# Reading a Nanobody Interface with an Hpt Domain

A helical surface that mixes small, oily and charged residues poses an awkward chemical problem. A binder must cover the nonpolar parts while giving each polar group a partner to replace the water it loses. The target here was a bacterial Hpt domain-containing protein, and the binder was a 116-residue nanobody. Every structure, and every gain, loss or tie in binding, was a computed estimate and not a measurement.

Target sequence: MPRVTIDPDLADLVPGYLGNRRADVDRIGAALAVSDFATVRRLGHSMKGTGGGYGFDEITRLGGGIEDAALVTDADTVRALNSELAHYLAVVEVDYGAASVFPDRPS

Starting nanobody: EVQLQASGGGLVQAGGSLRLSCAASRSLSSFQSFGWYRQAPGKQRELVASIFIGDYIDYPDSVKGRFAISRDNAENTVYLQMNSLKPEDTAVYYCNTEDRSDREFWGQGTQVTVSS

The predicted pose of the binder on its target:
């Protein structure tokens, strides 16, 4: 199971962030159905940039791939990555790192 | 509601420079991303620069090395420095932002015209 350690200061935002990414899976599917690659590209770009900021490097990877595939109108690749995104969002486990980080407490 | 005011466009000769500004009506810390987009007549709007939380910055290959996005938190303003401008950069430029609930806000466009 993918496990992500997130800055505890972001704890209040993470459930909403992930919920929005689950909605994006549906939005990407709907956009593909009408060949709206501009929307797919925008959603992929946002995932690419925000994923790392919250600590979800896999969302960044998948978002970047979706953006790149949308730029060349590769619907099959978008669908494959969108399915991988849906799976990741279903199984990812979030740990909000110890507020007390004391491997070698420098204080 | 968020208001964005884009400015700084104009006419410039090829090889020249311009700096666009996008002033936000709220603190920049309330947003998760800022972007600059452009749209030439008859073309789709395209991204030209993004800056995200944590100052992650991204550019498409067509402008990389020529354009630089930055922000000034004290002035609530995001900038796009455009150097080595080409006629192909002629477009209306728009800034946008996303808040932390993924709501998008768009500024009015500012025209950039690069003559050969």

Residues are numbered sequentially along each chain, without an antibody numbering scheme. Each mutant was made from, and compared with, the best design so far, called the parent.

## CDR3 and the target's Ser46

The first mutant, E98D, shortened a CDR3 glutamate that hydrogen-bonded to the target's Ser46. The substitution made predicted binding no different, and the parent stayed. Asp98 had no steady contact with the target, which suggested that the hydrogen bond contributed little.

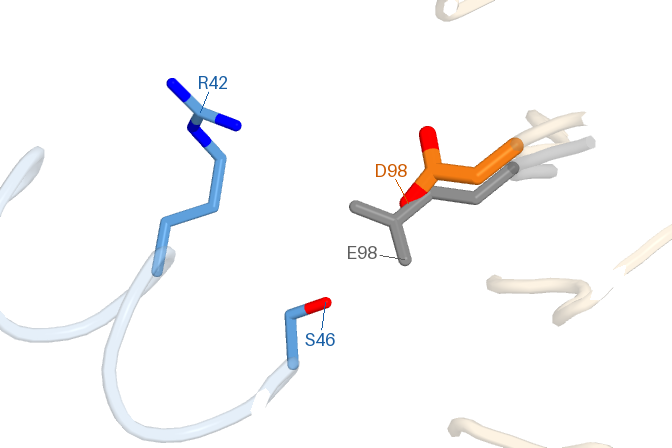
E98D beside the target's Arg42 and Ser46, with the old side chain gray, the new one orange and target residues blue. Dashes in these pictures mark polar contacts in a single prediction; the description keeps to bonds found in a majority of the models.

## CDR2 around the target's Gly49

F52H replaced a CDR2 phenylalanine that lay against the target's His45, Gly49 and Thr50. Compared with the parent, it produced looser predicted binding. The mutant could not be placed reliably on the target, so its contacts were unknown. Glycine leaves a helix surface exposed, and a polar imidazole may have covered it less well than a phenyl ring.

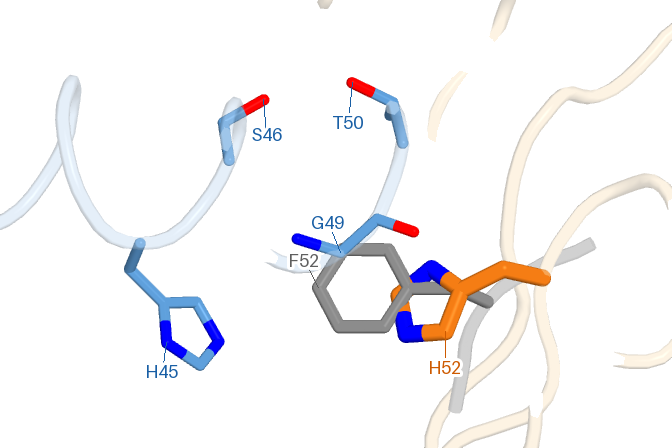
F52H with the target's His45, Gly49 and Thr50.

F52T put a small, branched alcohol in place of the same ring. Per the model, it probably impaired recognition of the target. Again no dependable pose emerged, but threonine plausibly offered too little nonpolar surface.

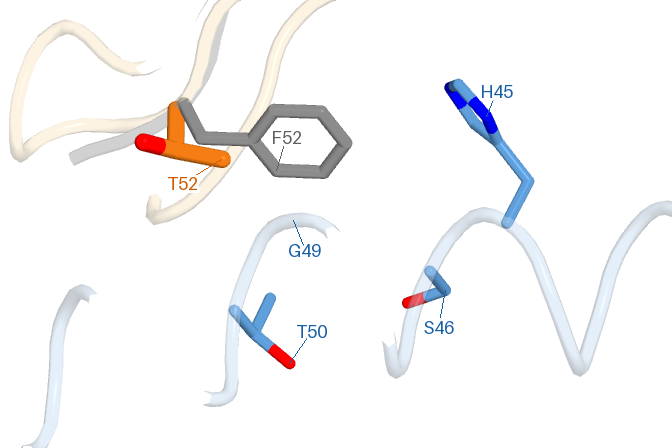
F52T laid onto the parent's pose, near the target's His45, Gly49 and Thr50.

In mutant Y56E, the binder gave up a tyrosine that rested on the target's Gly49. Predicted binding was diminished, and the arrangement of the complex was uncertain. A carboxylate would probably be a poor substitute for a flat ring over bare backbone, even with the target's Lys48 nearby.

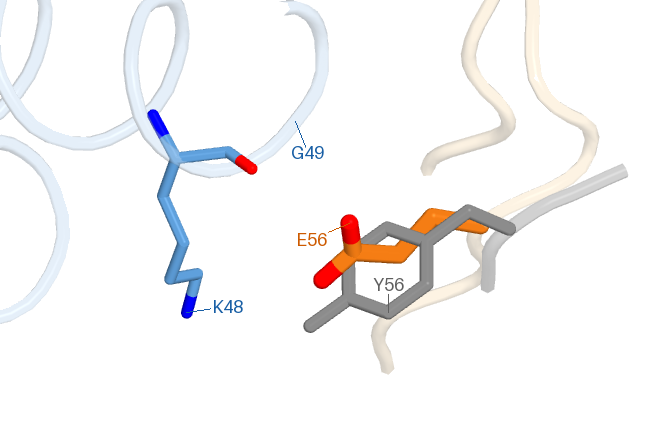
Y56E with the target's Lys48 and Gly49.

## CDR1 and CDR2 along the target's central helix

Next came Q32N, shortening a CDR1 glutamine that touched the target's Thr50. The predicted verdict was an improved binder, and it became the parent. Asn32 kept the Thr50 contact and also met the target's Tyr54, forming a hydrogen bond with it, while the binder's Tyr56 gained contact with Lys48. The shorter side chain apparently held its amide at a better distance for the tyrosine.

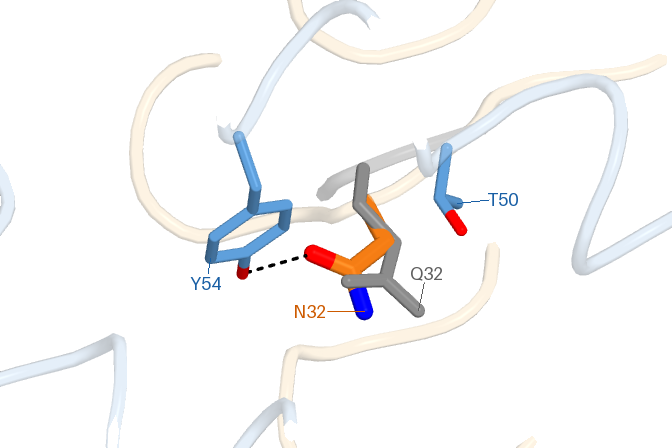
Q32N with the target's Thr50 and Tyr54.

I53S removed a CDR2 isoleucine that nestled against the target's Thr50, Gly53 and Tyr54. This made predicted binding much weaker. No trustworthy pose was found, although a small, polar serine would be expected to leave that largely nonpolar patch uncovered.

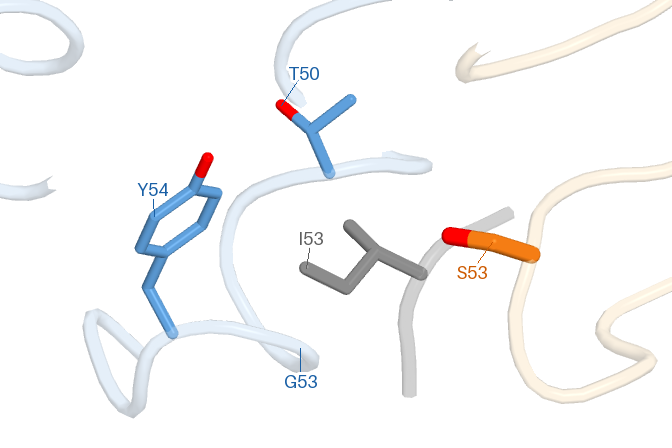
I53S with the target's Thr50, Gly53 and Tyr54.

F52Y added a hydroxyl to the binder's ring over the target's His45, Gly49 and Thr50. Relative to the parent, it produced far looser predicted binding, with no well-defined complex. The site may have lacked either room or a partner for the hydroxyl, so aromatic character alone seemed insufficient.

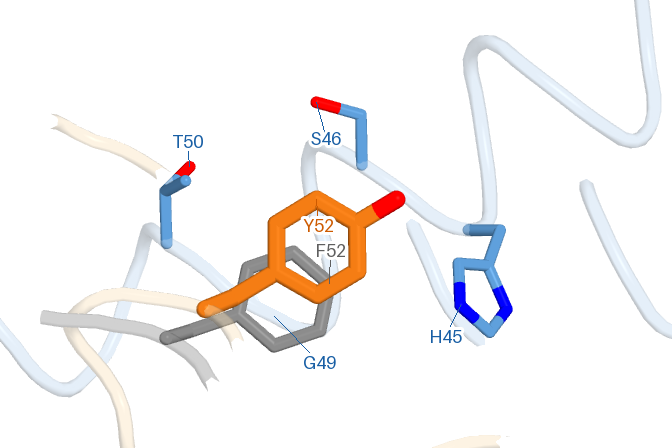
F52Y with the target's His45, Gly49 and Thr50.

N32S exchanged the asparagine that touched the target's Thr50 and hydrogen-bonded to its Tyr54. According to the model, it probably impaired recognition severely. The binder's position was unresolved. Serine can also form hydrogen bonds, but it may have been too short to make this one.

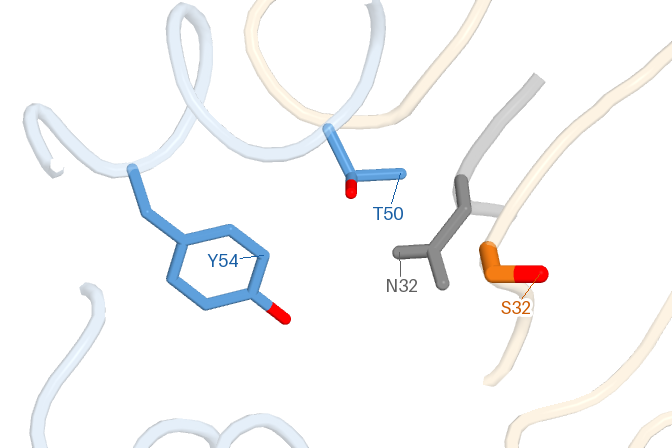
N32S with the target's Thr50 and Tyr54.

## The charged residues on either flank

Mutant D58S neutralized a CDR2 aspartate that touched the target's His45 and formed a salt bridge with Lys48, while lying close to the like-charged Glu67. Predicted binding was greatly diminished, and the model settled on no reliable pose. Losing the salt bridge probably outweighed any relief from repulsion.

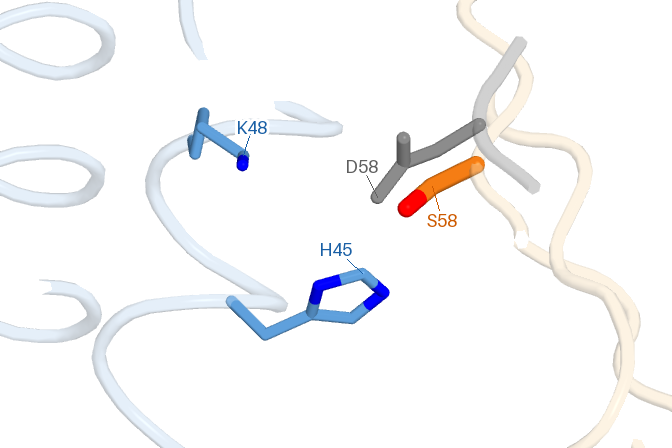
D58S with the target's His45 and Lys48.

D102T posed a similar question in CDR3, where Asp102 paired with the target's Arg21 but sat near its Asp24. The model's verdict was a heavily impaired binder. Thr102 touched Arg21 without a salt bridge. Elsewhere, the binder's Leu47 gained contact with His45 and its Ile53 lost Thr50. Here too, the attraction seemed to matter more than the neighboring like charge.

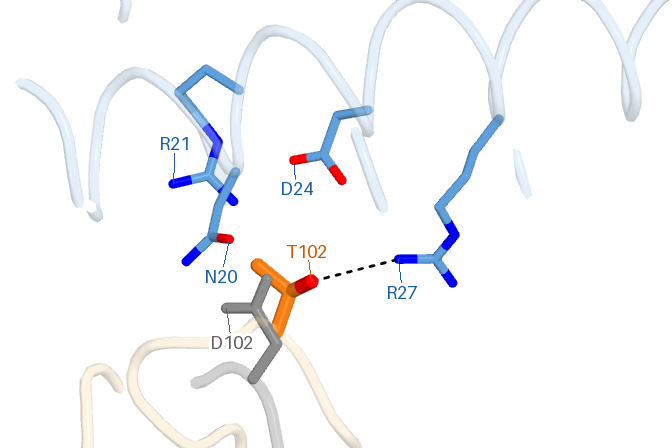
D102T with the target's Asn20, Arg21 and Asp24.

S50D introduced a charge where a CDR2 serine hydrogen-bonded to the target's His45. It made predicted binding stronger and was carried forward alongside Q32N. Asp50 retained the hydrogen bond and also pressed against the histidine. A carboxylate is a strong acceptor for an imidazole NH, which, together with the closer fit, may explain the gain.

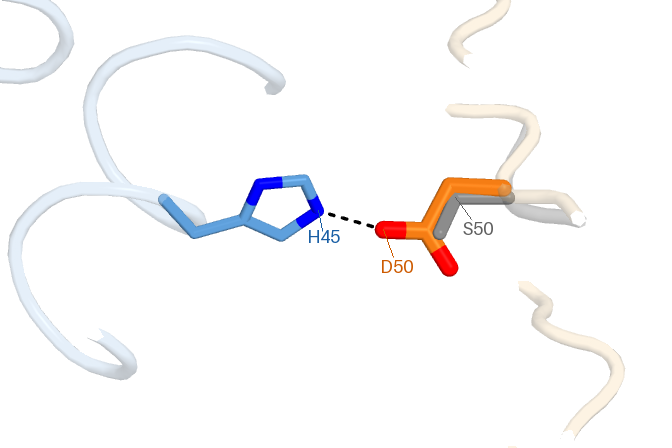
S50D with the target's His45.

D58Y placed an aromatic ring where the binder's aspartate met the target's His45 and Lys48. Against the new parent, it produced looser predicted binding. Tyr58 still leaned on His45, but the salt bridge was gone. As with serine, the missing negative charge was the likely cause.

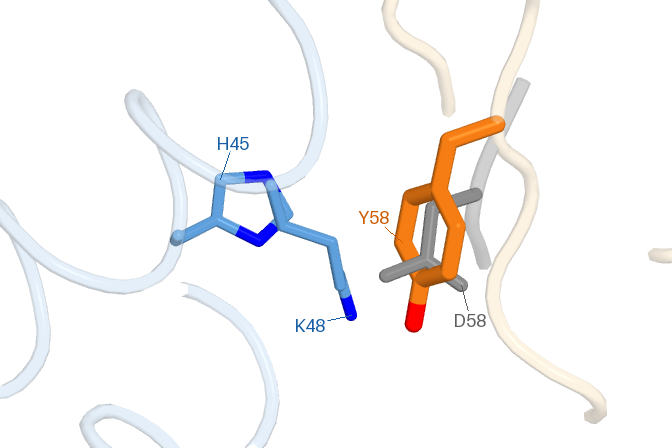
D58Y with the target's His45 and Lys48.

## The loops near the target's Gly53 and Tyr54

G54S gave a side chain to the binder's Gly54, which only grazed the target's Gly53. Per the model, it probably weakened recognition sharply. Ser54 hydrogen-bonded to the backbone of the target's Gly49, but the binder's Ile53 lost contact with Tyr54. The loop may have needed glycine's small size or backbone freedom, and a new hydrogen bond did not compensate.

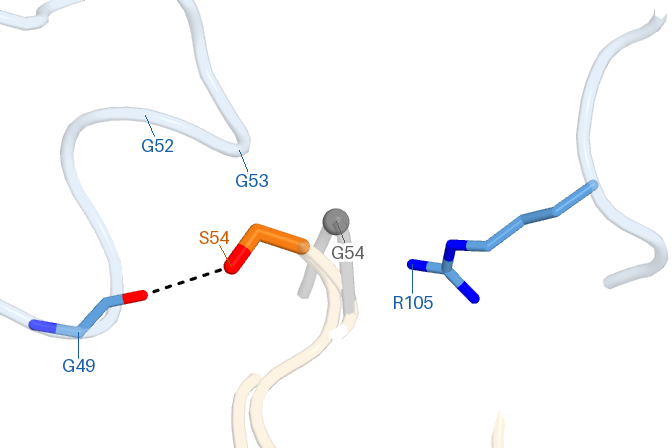
G54S with the target's Gly49, Gly52 and Gly53.

Mutant R100H replaced a CDR3 arginine that touched the target's Leu13 and hydrogen-bonded to its Tyr54. Predicted binding was greatly enhanced, and this design became the parent. His100 kept both interactions and added a hydrogen bond to the target's Asn20 through backbone. Meanwhile, the binder's Asn32 lost contact with Thr50, and its Glu98 lost the bond to Ser46. A compact ring may have served the same partners with less flexibility to surrender, and without a full positive charge near the target's Arg21.

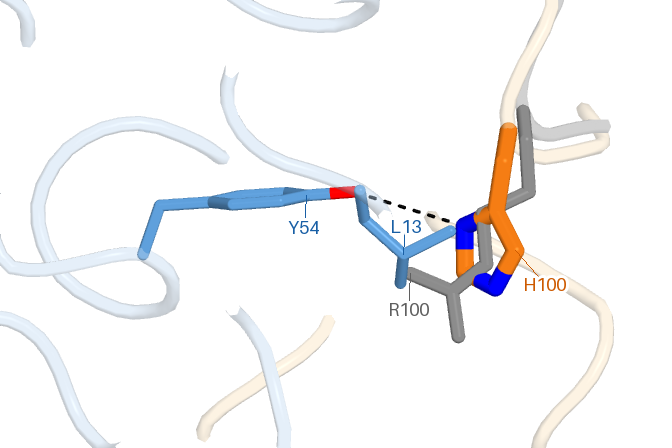
R100H with the target's Leu13 and Tyr54.

Then came D58E, lengthening the binder's acid beside the target's His45 and Lys48. The predicted verdict was an equivalent binder, so Asp58 was retained. Glu58 preserved the His45 contact and the salt bridge, though it lay near the target's Glu67, and the binder's Asp102 lost contact with Asn20. Taken with the serine and tyrosine mutants, this suggested that charge mattered more than exact length.

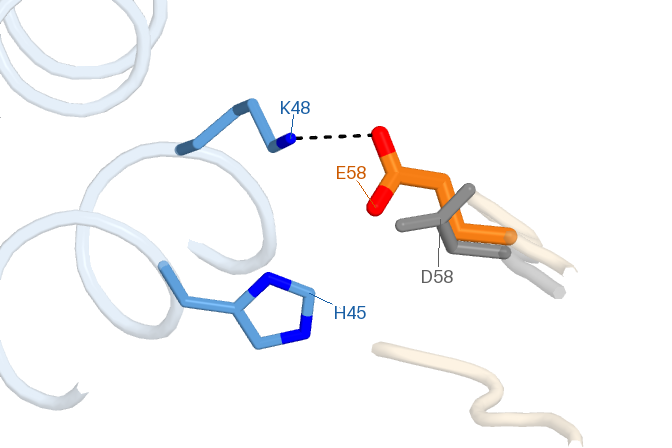
D58E with the target's His45 and Lys48.

G54F put a large ring on the binder's glycine that brushed the target's Gly53. It made predicted binding much weaker. Phe54 reached the target's Leu10 and Gly53, so the new contacts did not explain the loss. Since both a small polar and a large nonpolar side chain had fared badly, the loop's shape probably depended on glycine.

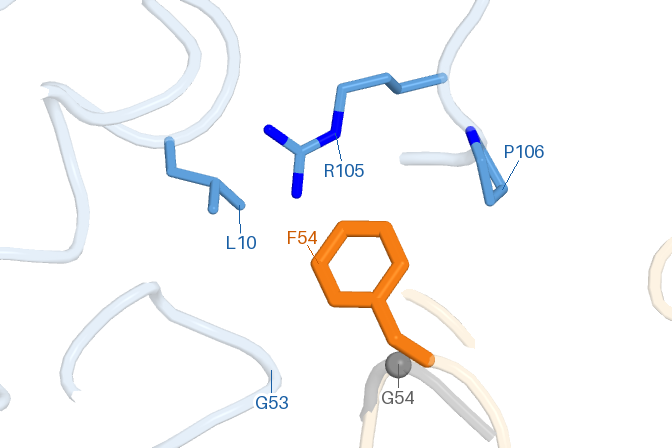
G54F with the target's Leu10 and Gly53.

## The region around the target's Thr50

F52I offered a branched aliphatic group in place of the binder's phenyl ring, which in this parent covered the target's Gly49 and Thr50. It produced far looser predicted binding than the parent. Ile52 touched the same residues, but the binder's Ile53 shifted from Thr50 to Gly53, and its His100 lost the hydrogen bond to Tyr54. The different shape seemed to unsettle other parts of the interface.

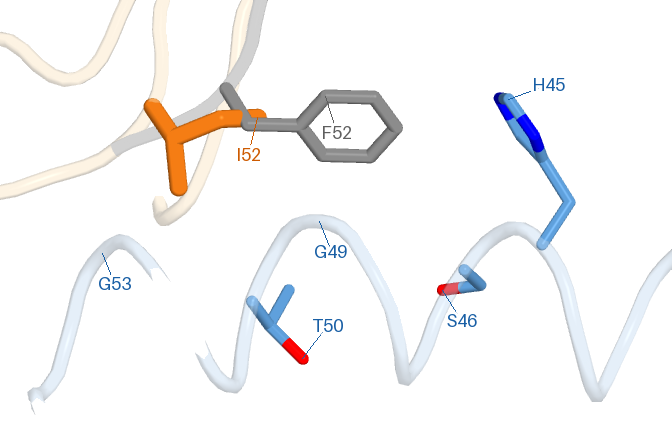
F52I with the target's Gly49, Thr50 and Gly53.

F52L substituted leucine for that same ring over the target's Gly49 and Thr50. The model indicated that it probably impaired recognition badly, and it gave no credible pose. Across the mutants at this position, neither hydrophobicity nor a ring had sufficed alone. The site appeared to want a flat, nonpolar side chain of phenylalanine's size.

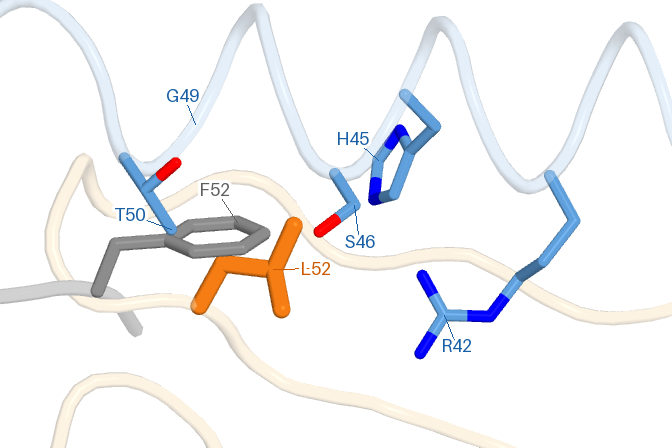
F52L with the target's His45, Gly49 and Thr50.

Mutant N32Y enlarged the CDR1 asparagine that touched and hydrogen-bonded to the target's Tyr54. Predicted binding was greatly diminished. Tyr32 contacted Thr50 and Tyr54 but made no hydrogen bond, while the binder's Phe52 gained His45 and its Ile53 lost Thr50. Glutamine, serine and tyrosine had all trailed asparagine, pointing to a need for a polar group at just the right reach.

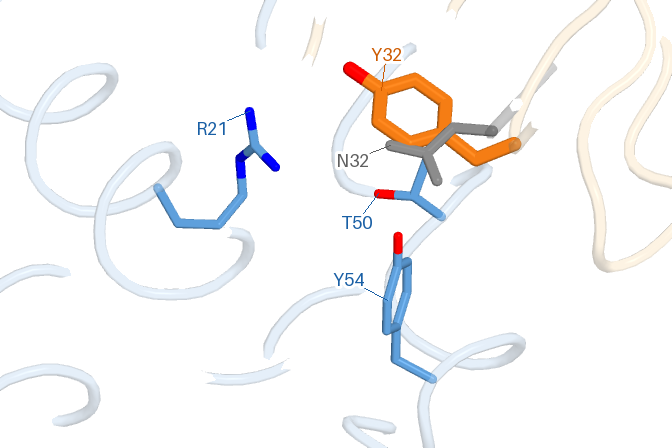
N32Y with the target's Thr50 and Tyr54.

## What this target wants from a binder

The best design was Q32N/S50D/R100H. It was predicted to bind far better than the starting nanobody, and its interface was modelled with confidence.

Final nanobody: EVQLQASGGGLVQAGGSLRLSCAASRSLSSFNSFGWYRQAPGKQRELVADIFIGDYIDYPDSVKGRFAISRDNAENTVYLQMNSLKPEDTAVYYCNTEDHSDREFWGQGTQVTVSS

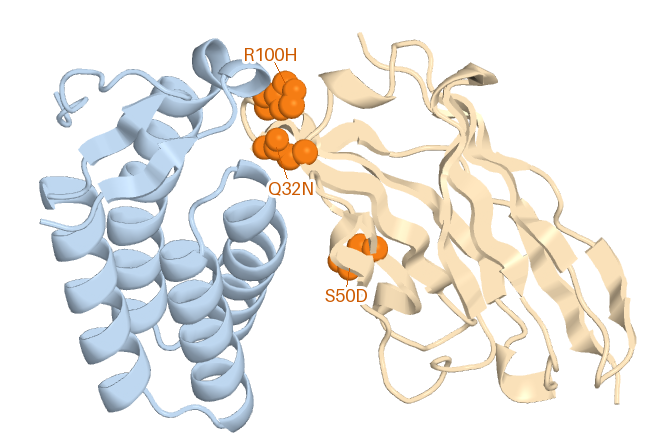
The whole final complex, with the target pale blue, the binder pale orange and the side chains that differ from the start shown as orange spheres.

The predictions favored a closely fitted, largely nonpolar center. The binder's Phe52 covered the target's Gly49 and Thr50, its Ile53 met Thr50 and Tyr54, and its Tyr56 lay over Lys48 and Gly49. Beside them, the binder's position 54 did best as glycine.

Around that center, they favored compact polar side chains and matched charges. The binder's Asn32 and His100 both hydrogen-bonded to the target's Tyr54, with His100 also engaging Leu13 and Asn20. The target's His45 was well served by the binder's Asp50, its Lys48 by either acid at position 58, and its Arg21 by Asp102. The binder's bond from Glu98 to Ser46 appeared dispensable.

The changes to avoid, by these predictions, were reshaping Phe52, trading Ile53 or Tyr56 for smaller polar residues, adding a side chain at Gly54, resizing Asn32 and neutralizing the acids at positions 58 and 102. A new contact was no guarantee of progress, particularly when it came at the expense of an existing one.